Nanobody variants against a RelE/StbE family toxin

The target was a bacterial mRNA interferase of the RelE/StbE family, the toxin of a type II toxin-antitoxin system. The site lay along its N-terminal strand and the neighboring helices.

Target sequence: MWSVDYSAEALRTLARMDRAVAKRLRGKILALARNPLVPNNNVKKLAGIEGYRLRVGDWRIIYTLRHEVLTVVVVRVGHRREIYQ

Starting nanobody (VHH) sequence: QVQLVESGGGLVQPGGSLRLSCVASGFNFEFSINMYMGWFRQAPGKEREGLSRIKLDGDPTTSYSDSVKGRFTISRDNAKNTVYLQMNSLKPEDTAVYYCARGNSGSLGTLNVNYWGQGTQVTVSS

A model of the two together, with the target as the first chain:
């Protein structure tokens, strides 16, 4: 199982959102971290940049993988409209 | 950048107590998942040894090496991004540089450590 770390931006977003939503997103991030390399219909590799997008309902979680320290780094969390832009 | 800064070391008489602190920056204890903080030490001429570890997420699961069990207590304050080591009943053989560490595992081995602090000296002598 991989560890999870967060950017300052991602932490601020999680702190401002509804607690129930944040708890749900953290639960999905935990599930991802159990096996982040396994195919997942809710995960898409980002085009042209390093990273991945995890879909959770109307929310999108942008993350990278640091293989050398087995860590999922959550870079951004946002509504699907916000992440698109 | 992850940084771990230890403090609280010093000179103490046998039987005395010290409390070490480690303030972390560059990551957040409160939101970490499957992440561990620990205390290690290295005496002159010896290899670095693991003393204790504590899980940052969920219930604060702890473990201790046999050499310090019952005398040392690890704890954390996630809101302050800080881990502590309370050292009681100190002996001359506890003299060492003490290091704070972050890793992916509850193991007390050094191979599971991803980041080290700079260390703080503890000297137990009359």
């Amino acid at each position: 199982m991989w560890s999870v770390d967060y950017s300052a931006e991602a932490l601020r977003t999680l702190a401002r959102m509804d607690r129930a939503v944040a708890k749900r997103l953290r639960g999905k991030i935990l599930a991802l971290a159990r096996n982040p390399l396994v195919p997942n219909n809710n995960v898409k590799k980002l085009a042209g940049i390093e990273g991945y997008r995890l879909r959770v309902g109307d929310w999108r979680i942008i993350y990278t993988l640091r293989h050398e320290v087995l860590t999922v780094v959550v870079v951004r969390v946002g509504h699907r409209r916000e992440i698109y832009q | 950048q992850v940084q771990l800064v230890e403090s609280g070391g010093g000179l103490v008489q046998p039987g005395g107590s010290l409390r070490l602190s480690c303030v972390a920056s560059g990551f957040n204890f409160e939101f970490s998942i499957n992440m561990y903080m620990g205390w290690f030490r290295q005496a002159p001429g010896k290899e670095r040894e693991g003393l204790s570890r504590i899980k940052l997420d969920g219930d604060p699961t702890t473990s201790y090496s046999d050499s310090v069990k019952g005398r040392f207590t690890i704890s954390r304050d996630n809101a302050k991004n800080t881990v502590y080591l309370q050292m009681n009943s100190l002996k001359p053989e506890d003299t060492a540089v003490y290091y704070c560490a972050r890793g992916n595992s509850g193991s007390l081995g050094t191979l599971n450590v991803n980041y080290w602090g700079q260390g703080t000296q503890v000297t137990v002598s009359s």

Residues were numbered sequentially along each chain, not by an antibody scheme. On the target, the site comprised Ser3, Val4, Asp5, Tyr6 and Thr71 in strands; Leu11, Leu14, Ala15, Ala22, Arg26, Ile29 and Leu30 in helices; and Met1, Trp2 and Val69 in loops. All structures were computer models, and effects on binding were predicted from them rather than measured.

Each variant was made from the current lead and compared with it. The first lead was the starting nanobody, which could not be placed reliably on the target.

F31D, in CDR1, was computed to be unfavorable. It replaced an aromatic ring with a small, charged side chain. Neither version had a dependable pose, so the loss could not be traced to a contact.

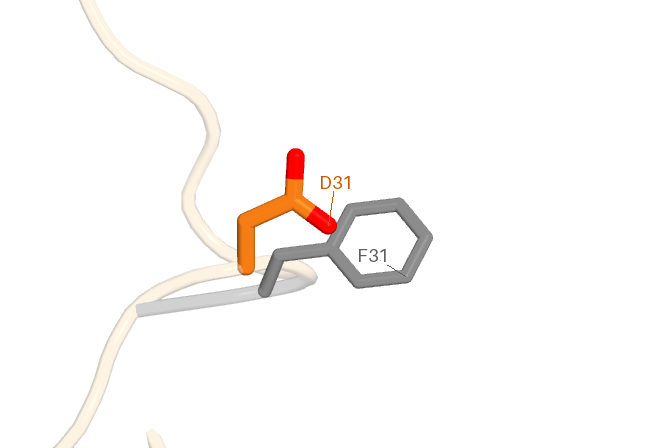
F31D, with the old binder laid onto the new pose, the old side chain gray and the new one orange; target residues, blue in close-ups, were too distant to draw. Each close-up shows one of several predicted models, with close polar atoms joined by dashes; the text counts only contacts that most of the models share.

N104R, in CDR3, gave a predicted loss. The side chain became longer and positively charged, but the binding mode remained uncertain and offered no explanation.

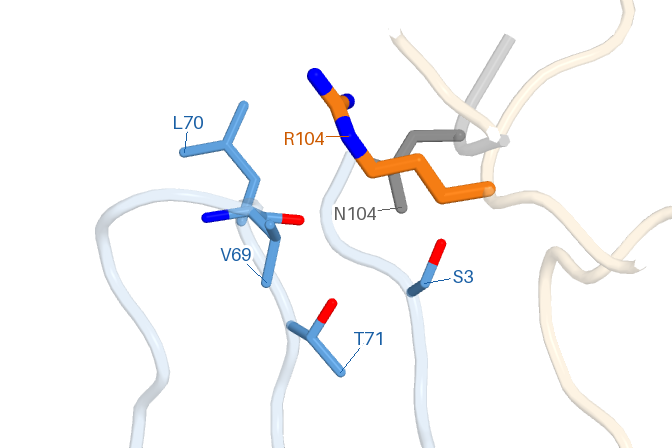
N104R with target residues Ser3, Val69, Leu70 and Thr71.

F31Y left predicted affinity about the same and was not kept. The pose was still unresolved. Since tyrosine was tolerated where aspartate was not, the position probably preferred a large or aromatic side chain.

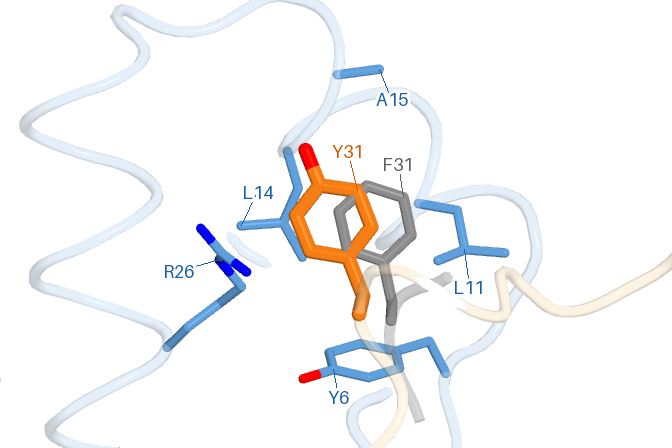
F31Y with target residues Tyr6, Leu11, Leu14, Ala15 and Arg26.

With N104S, predicted affinity was lower. A smaller polar residue thus failed to improve on asparagine, as the larger arginine had, and again there was no trustworthy interface to interpret.

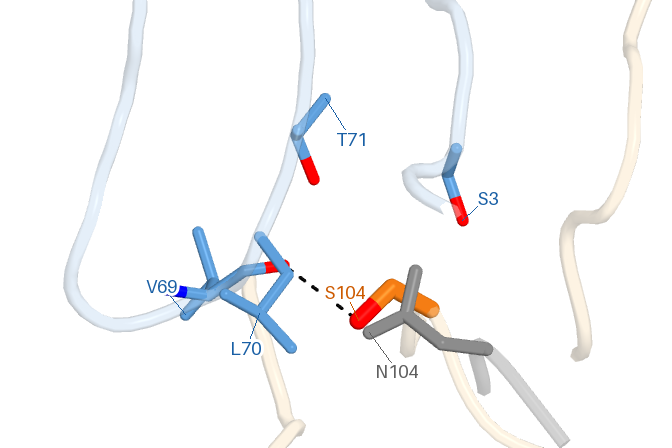
N104S with target residues Ser3, Val69, Leu70 and Thr71.

R102D, a charge reversal in CDR3, was computed to be unfavorable. The positive charge or the reach of arginine may have been useful, although no contacts could be assigned to either residue at this stage.

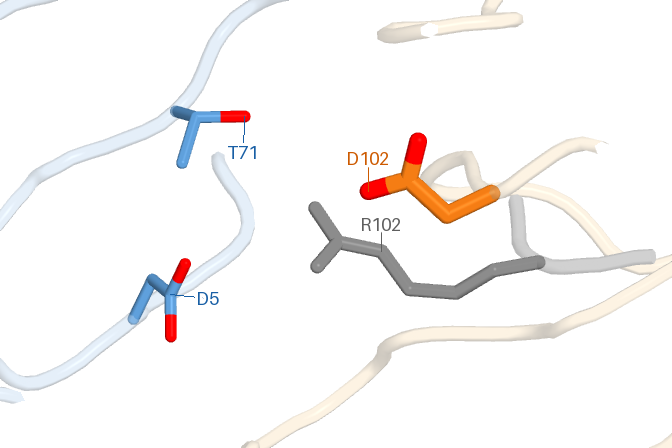
R102D with target residues Asp5 and Thr71.

F27K, in CDR1, brought a predicted loss. The placement stayed uncertain. Phenylalanine at this position often supports the CDR1 loop in nanobodies, so a charged lysine might have disturbed the loop's shape.

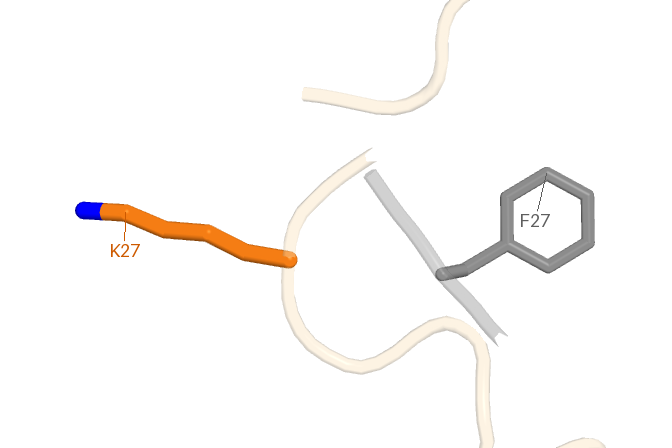
F27K, with the old binder laid onto the new pose and no target residue near enough to draw.

N28I, also in CDR1, was computed to be favorable and became the current lead. The nanobody now had a defined pose, yet Ile28 made no consistent contact with the target, so direct packing did not account for the gain. The hydrophobic, beta-branched side chain may have steadied a loop conformation suited to the site.

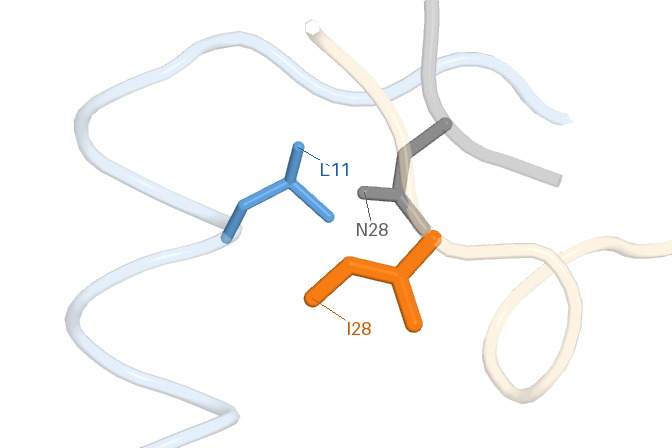
N28I with target residue Leu11.

I33A, in CDR1, caused a large predicted loss. Ile33 had formed a backbone-to-backbone hydrogen bond with target Val4 and nestled against target Val4, Arg26, Ile29 and Leu30. With alanine, the pose was no longer reliable. Alanine could in principle make the same hydrogen bond, so the likely cause was the loss of bulk needed to fill this mostly hydrophobic patch between strand and helix.

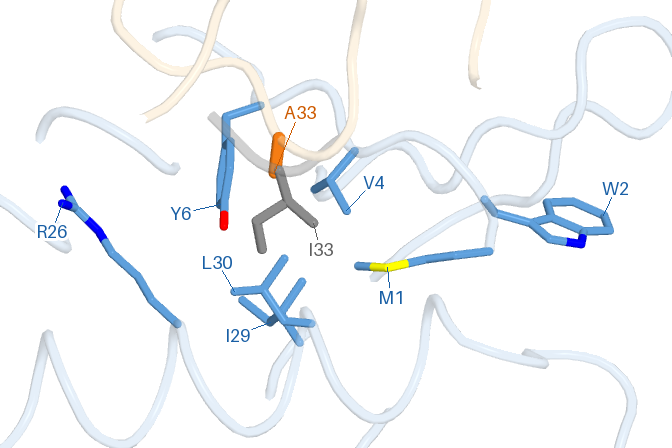
I33A with target residues Met1, Trp2, Val4, Tyr6, Arg26, Ile29 and Leu30.

S32A, next door in CDR1, lowered predicted affinity. The backbone of Ser32 had been hydrogen-bonded to target Arg26, and the alanine variant could not be placed with confidence. Because the mutation removed only the side-chain hydroxyl, the effect was probably indirect, through the loop's conformation.

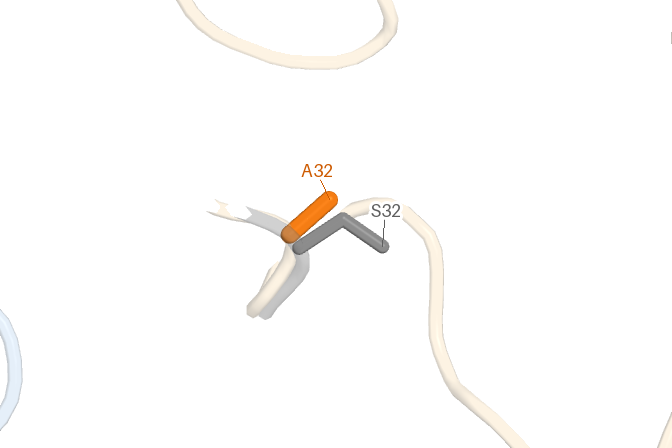
S32A, with no target residue near enough to draw.

For D57G, in CDR2, predicted affinity was much lower. Asp57 had only grazed target Arg26, yet with glycine the binding mode became uncertain. So light a contact did not explain so large an effect. Longer-range attraction to the arginine may have mattered, or glycine may have loosened CDR2.

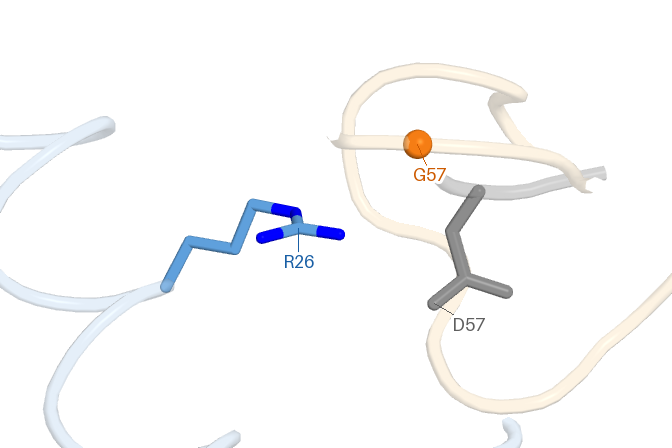
D57G with target residue Arg26.

N104R, made this time on the N28I background, gave a predicted gain and was carried forward. Asn104 had formed a hydrogen bond to the backbone of target Val69. Arg104 instead lay against target Ser3 and Val69 and hydrogen-bonded to target Thr71, a good use of its long aliphatic stem and polar tip. The same mutation had been unfavorable in the starting nanobody, which suggested that it paid off only once the rest of the binder was settled on the site.

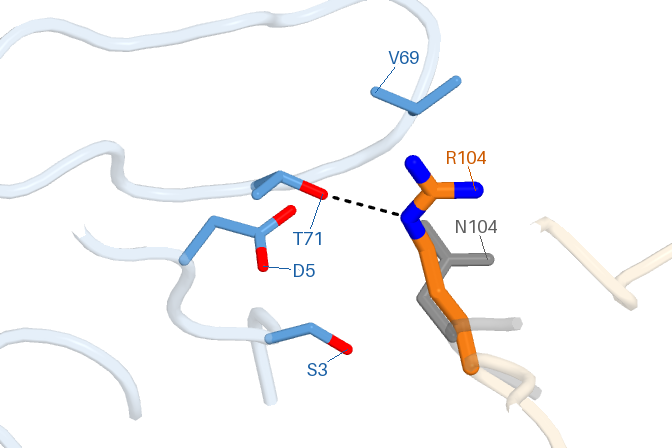
N104R with target residues Ser3, Asp5, Val69 and Thr71.

P60G, in CDR2, was computed to be unfavorable. Neither residue kept up a contact with the target, so the interface gave no direct reason. Trading rigid proline for flexible glycine may have left the loop carrying Asp57 less ordered.

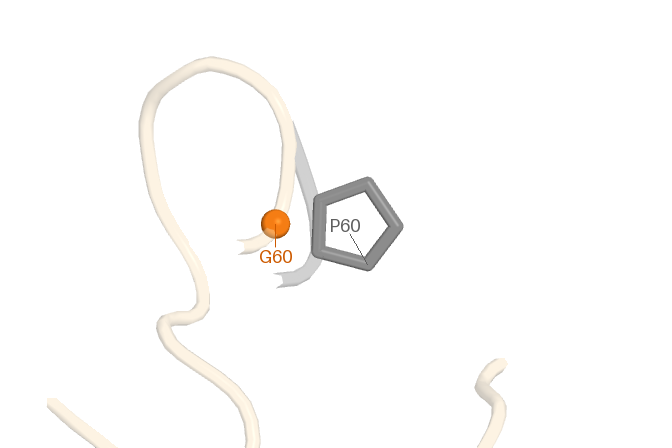
P60G, with no target residue near enough to draw.

N114D, in CDR3, raised predicted affinity, making N28I+N104R+N114D the current lead. Asn114 had been in marginal contact with target Asp5, and Asp114 put a negative charge close to that same acidic residue. This pairing would ordinarily repel and did not explain the result. One possibility was that the aspartate helped organize a CDR3 that also held Arg102 and Arg104.

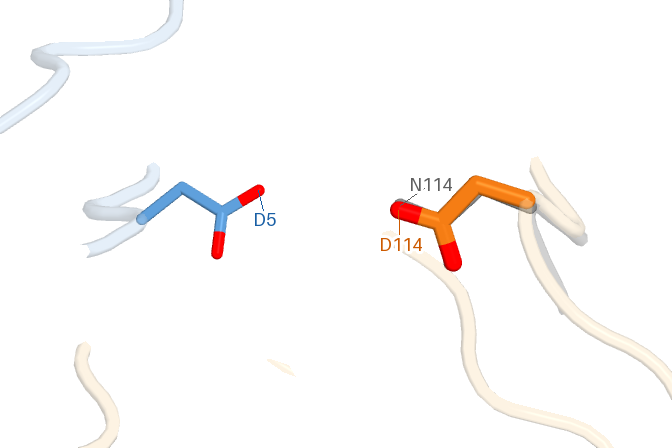
N114D with target residue Asp5.

M37V, at the end of CDR1, produced a predicted gain and joined the current lead. Neither methionine nor valine engaged the target steadily, but contacts shifted elsewhere. Binder Asp57 gained a salt bridge with target Arg26, while the backbone of binder Ser32 lost its hydrogen bond to that arginine. The shorter, branched residue may have altered the packing beneath the loops in a way that favored the charge pair.

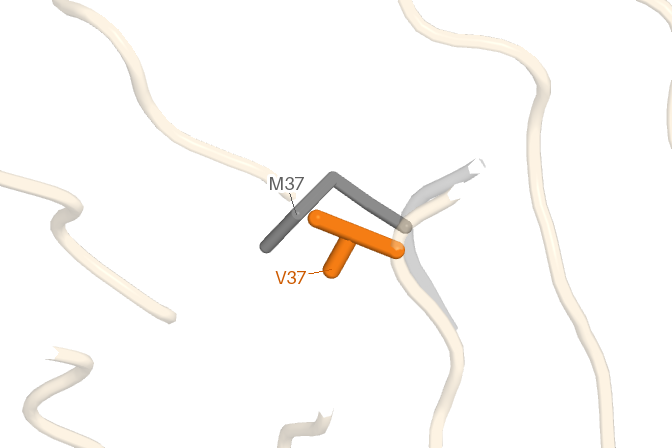
M37V, with no target residue near enough to draw.

N34Y, in CDR1, was computed to be strongly unfavorable. Asn34 had fitted against target Met1 and Ser3, hydrogen-bonding to the backbone of Met1 and, through both its side chain and its backbone, to Ser3. The tyrosine variant had no dependable pose. Its ring was probably too large for the space and could not reproduce the hydrogen bonds of a compact amide.

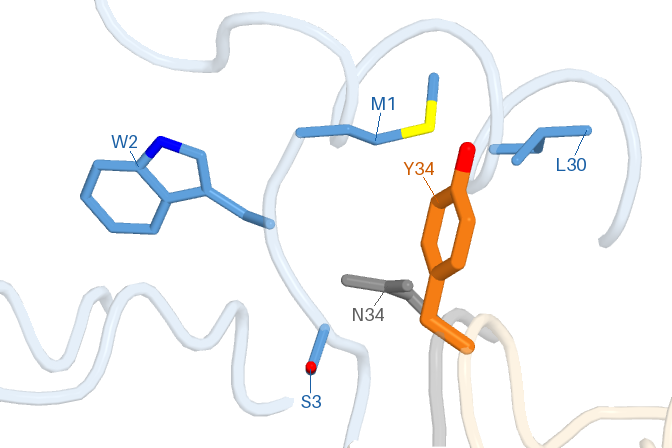
N34Y with target residues Met1, Trp2, Ser3 and Leu30.

D57W led to a large predicted loss. Trp57 rested on target Leu30, but the salt bridge with target Arg26 was gone. So were the hydrogen bond between the backbone of binder Glu30 and that arginine, and the packing of binder Phe31 against target Ala22. With both glycine and tryptophan faring badly here, the simplest inference was that the carboxylate mattered, perhaps by holding Arg26 where CDR1 could also use it.

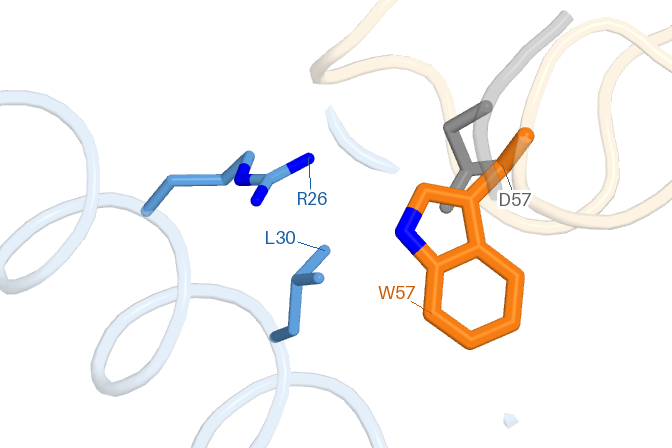
D57W with target residues Arg26 and Leu30.

The best design overall was N28I+M37V+N104R+N114D. Its predicted affinity was much higher than that of the starting nanobody, and its interface was modelled with confidence.

Final sequence: QVQLVESGGGLVQPGGSLRLSCVASGFIFEFSINMYVGWFRQAPGKEREGLSRIKLDGDPTTSYSDSVKGRFTISRDNAKNTVYLQMNSLKPEDTAVYYCARGRSGSLGTLNVDYWGQGTQVTVSS

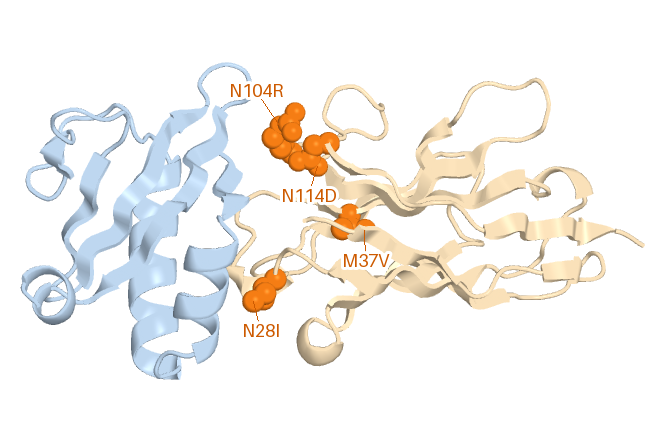
The whole final complex, with the target pale blue, the binder pale orange and the side chains changed by N28I+M37V+N104R+N114D as orange spheres.

Taken together, the predictions favored an interface carried mainly by CDR1, with hydrophobic side chains facing the target's helices. Binder position 33 needed the bulk of isoleucine against target Val4, Arg26, Ile29 and Leu30. Position 31 suited an aromatic ring, which in the final model lay against target Tyr6, Leu14, Ala22 and Arg26, and in that model binder Ile28 also reached target Leu11. Along the strand, a compact amide at binder position 34 was favored for hydrogen bonding to target Met1 and Ser3. Binder Met35 covered target Ser3 and Asp5, though it was never varied.

Around this core, the predictions favored complementary charges: binder Asp57 for target Arg26, and binder Arg102, which ended in a salt bridge with target Asp5. Once the pose was defined, they also favored a long arginine at 104, which kept its packing against target Ser3 and Val69 in the final model but not its hydrogen bond to Thr71. Binder Val37 and Asp114 were preferred for reasons that appeared indirect. The changes most worth avoiding were shrinking Ile33, putting a large ring at 34 and removing the acid at 57. The predictions also went against aspartate at 31 or 102, and against the substitutions tried at Phe27, Ser32 and Pro60, binder residues that may have held the loops in shape.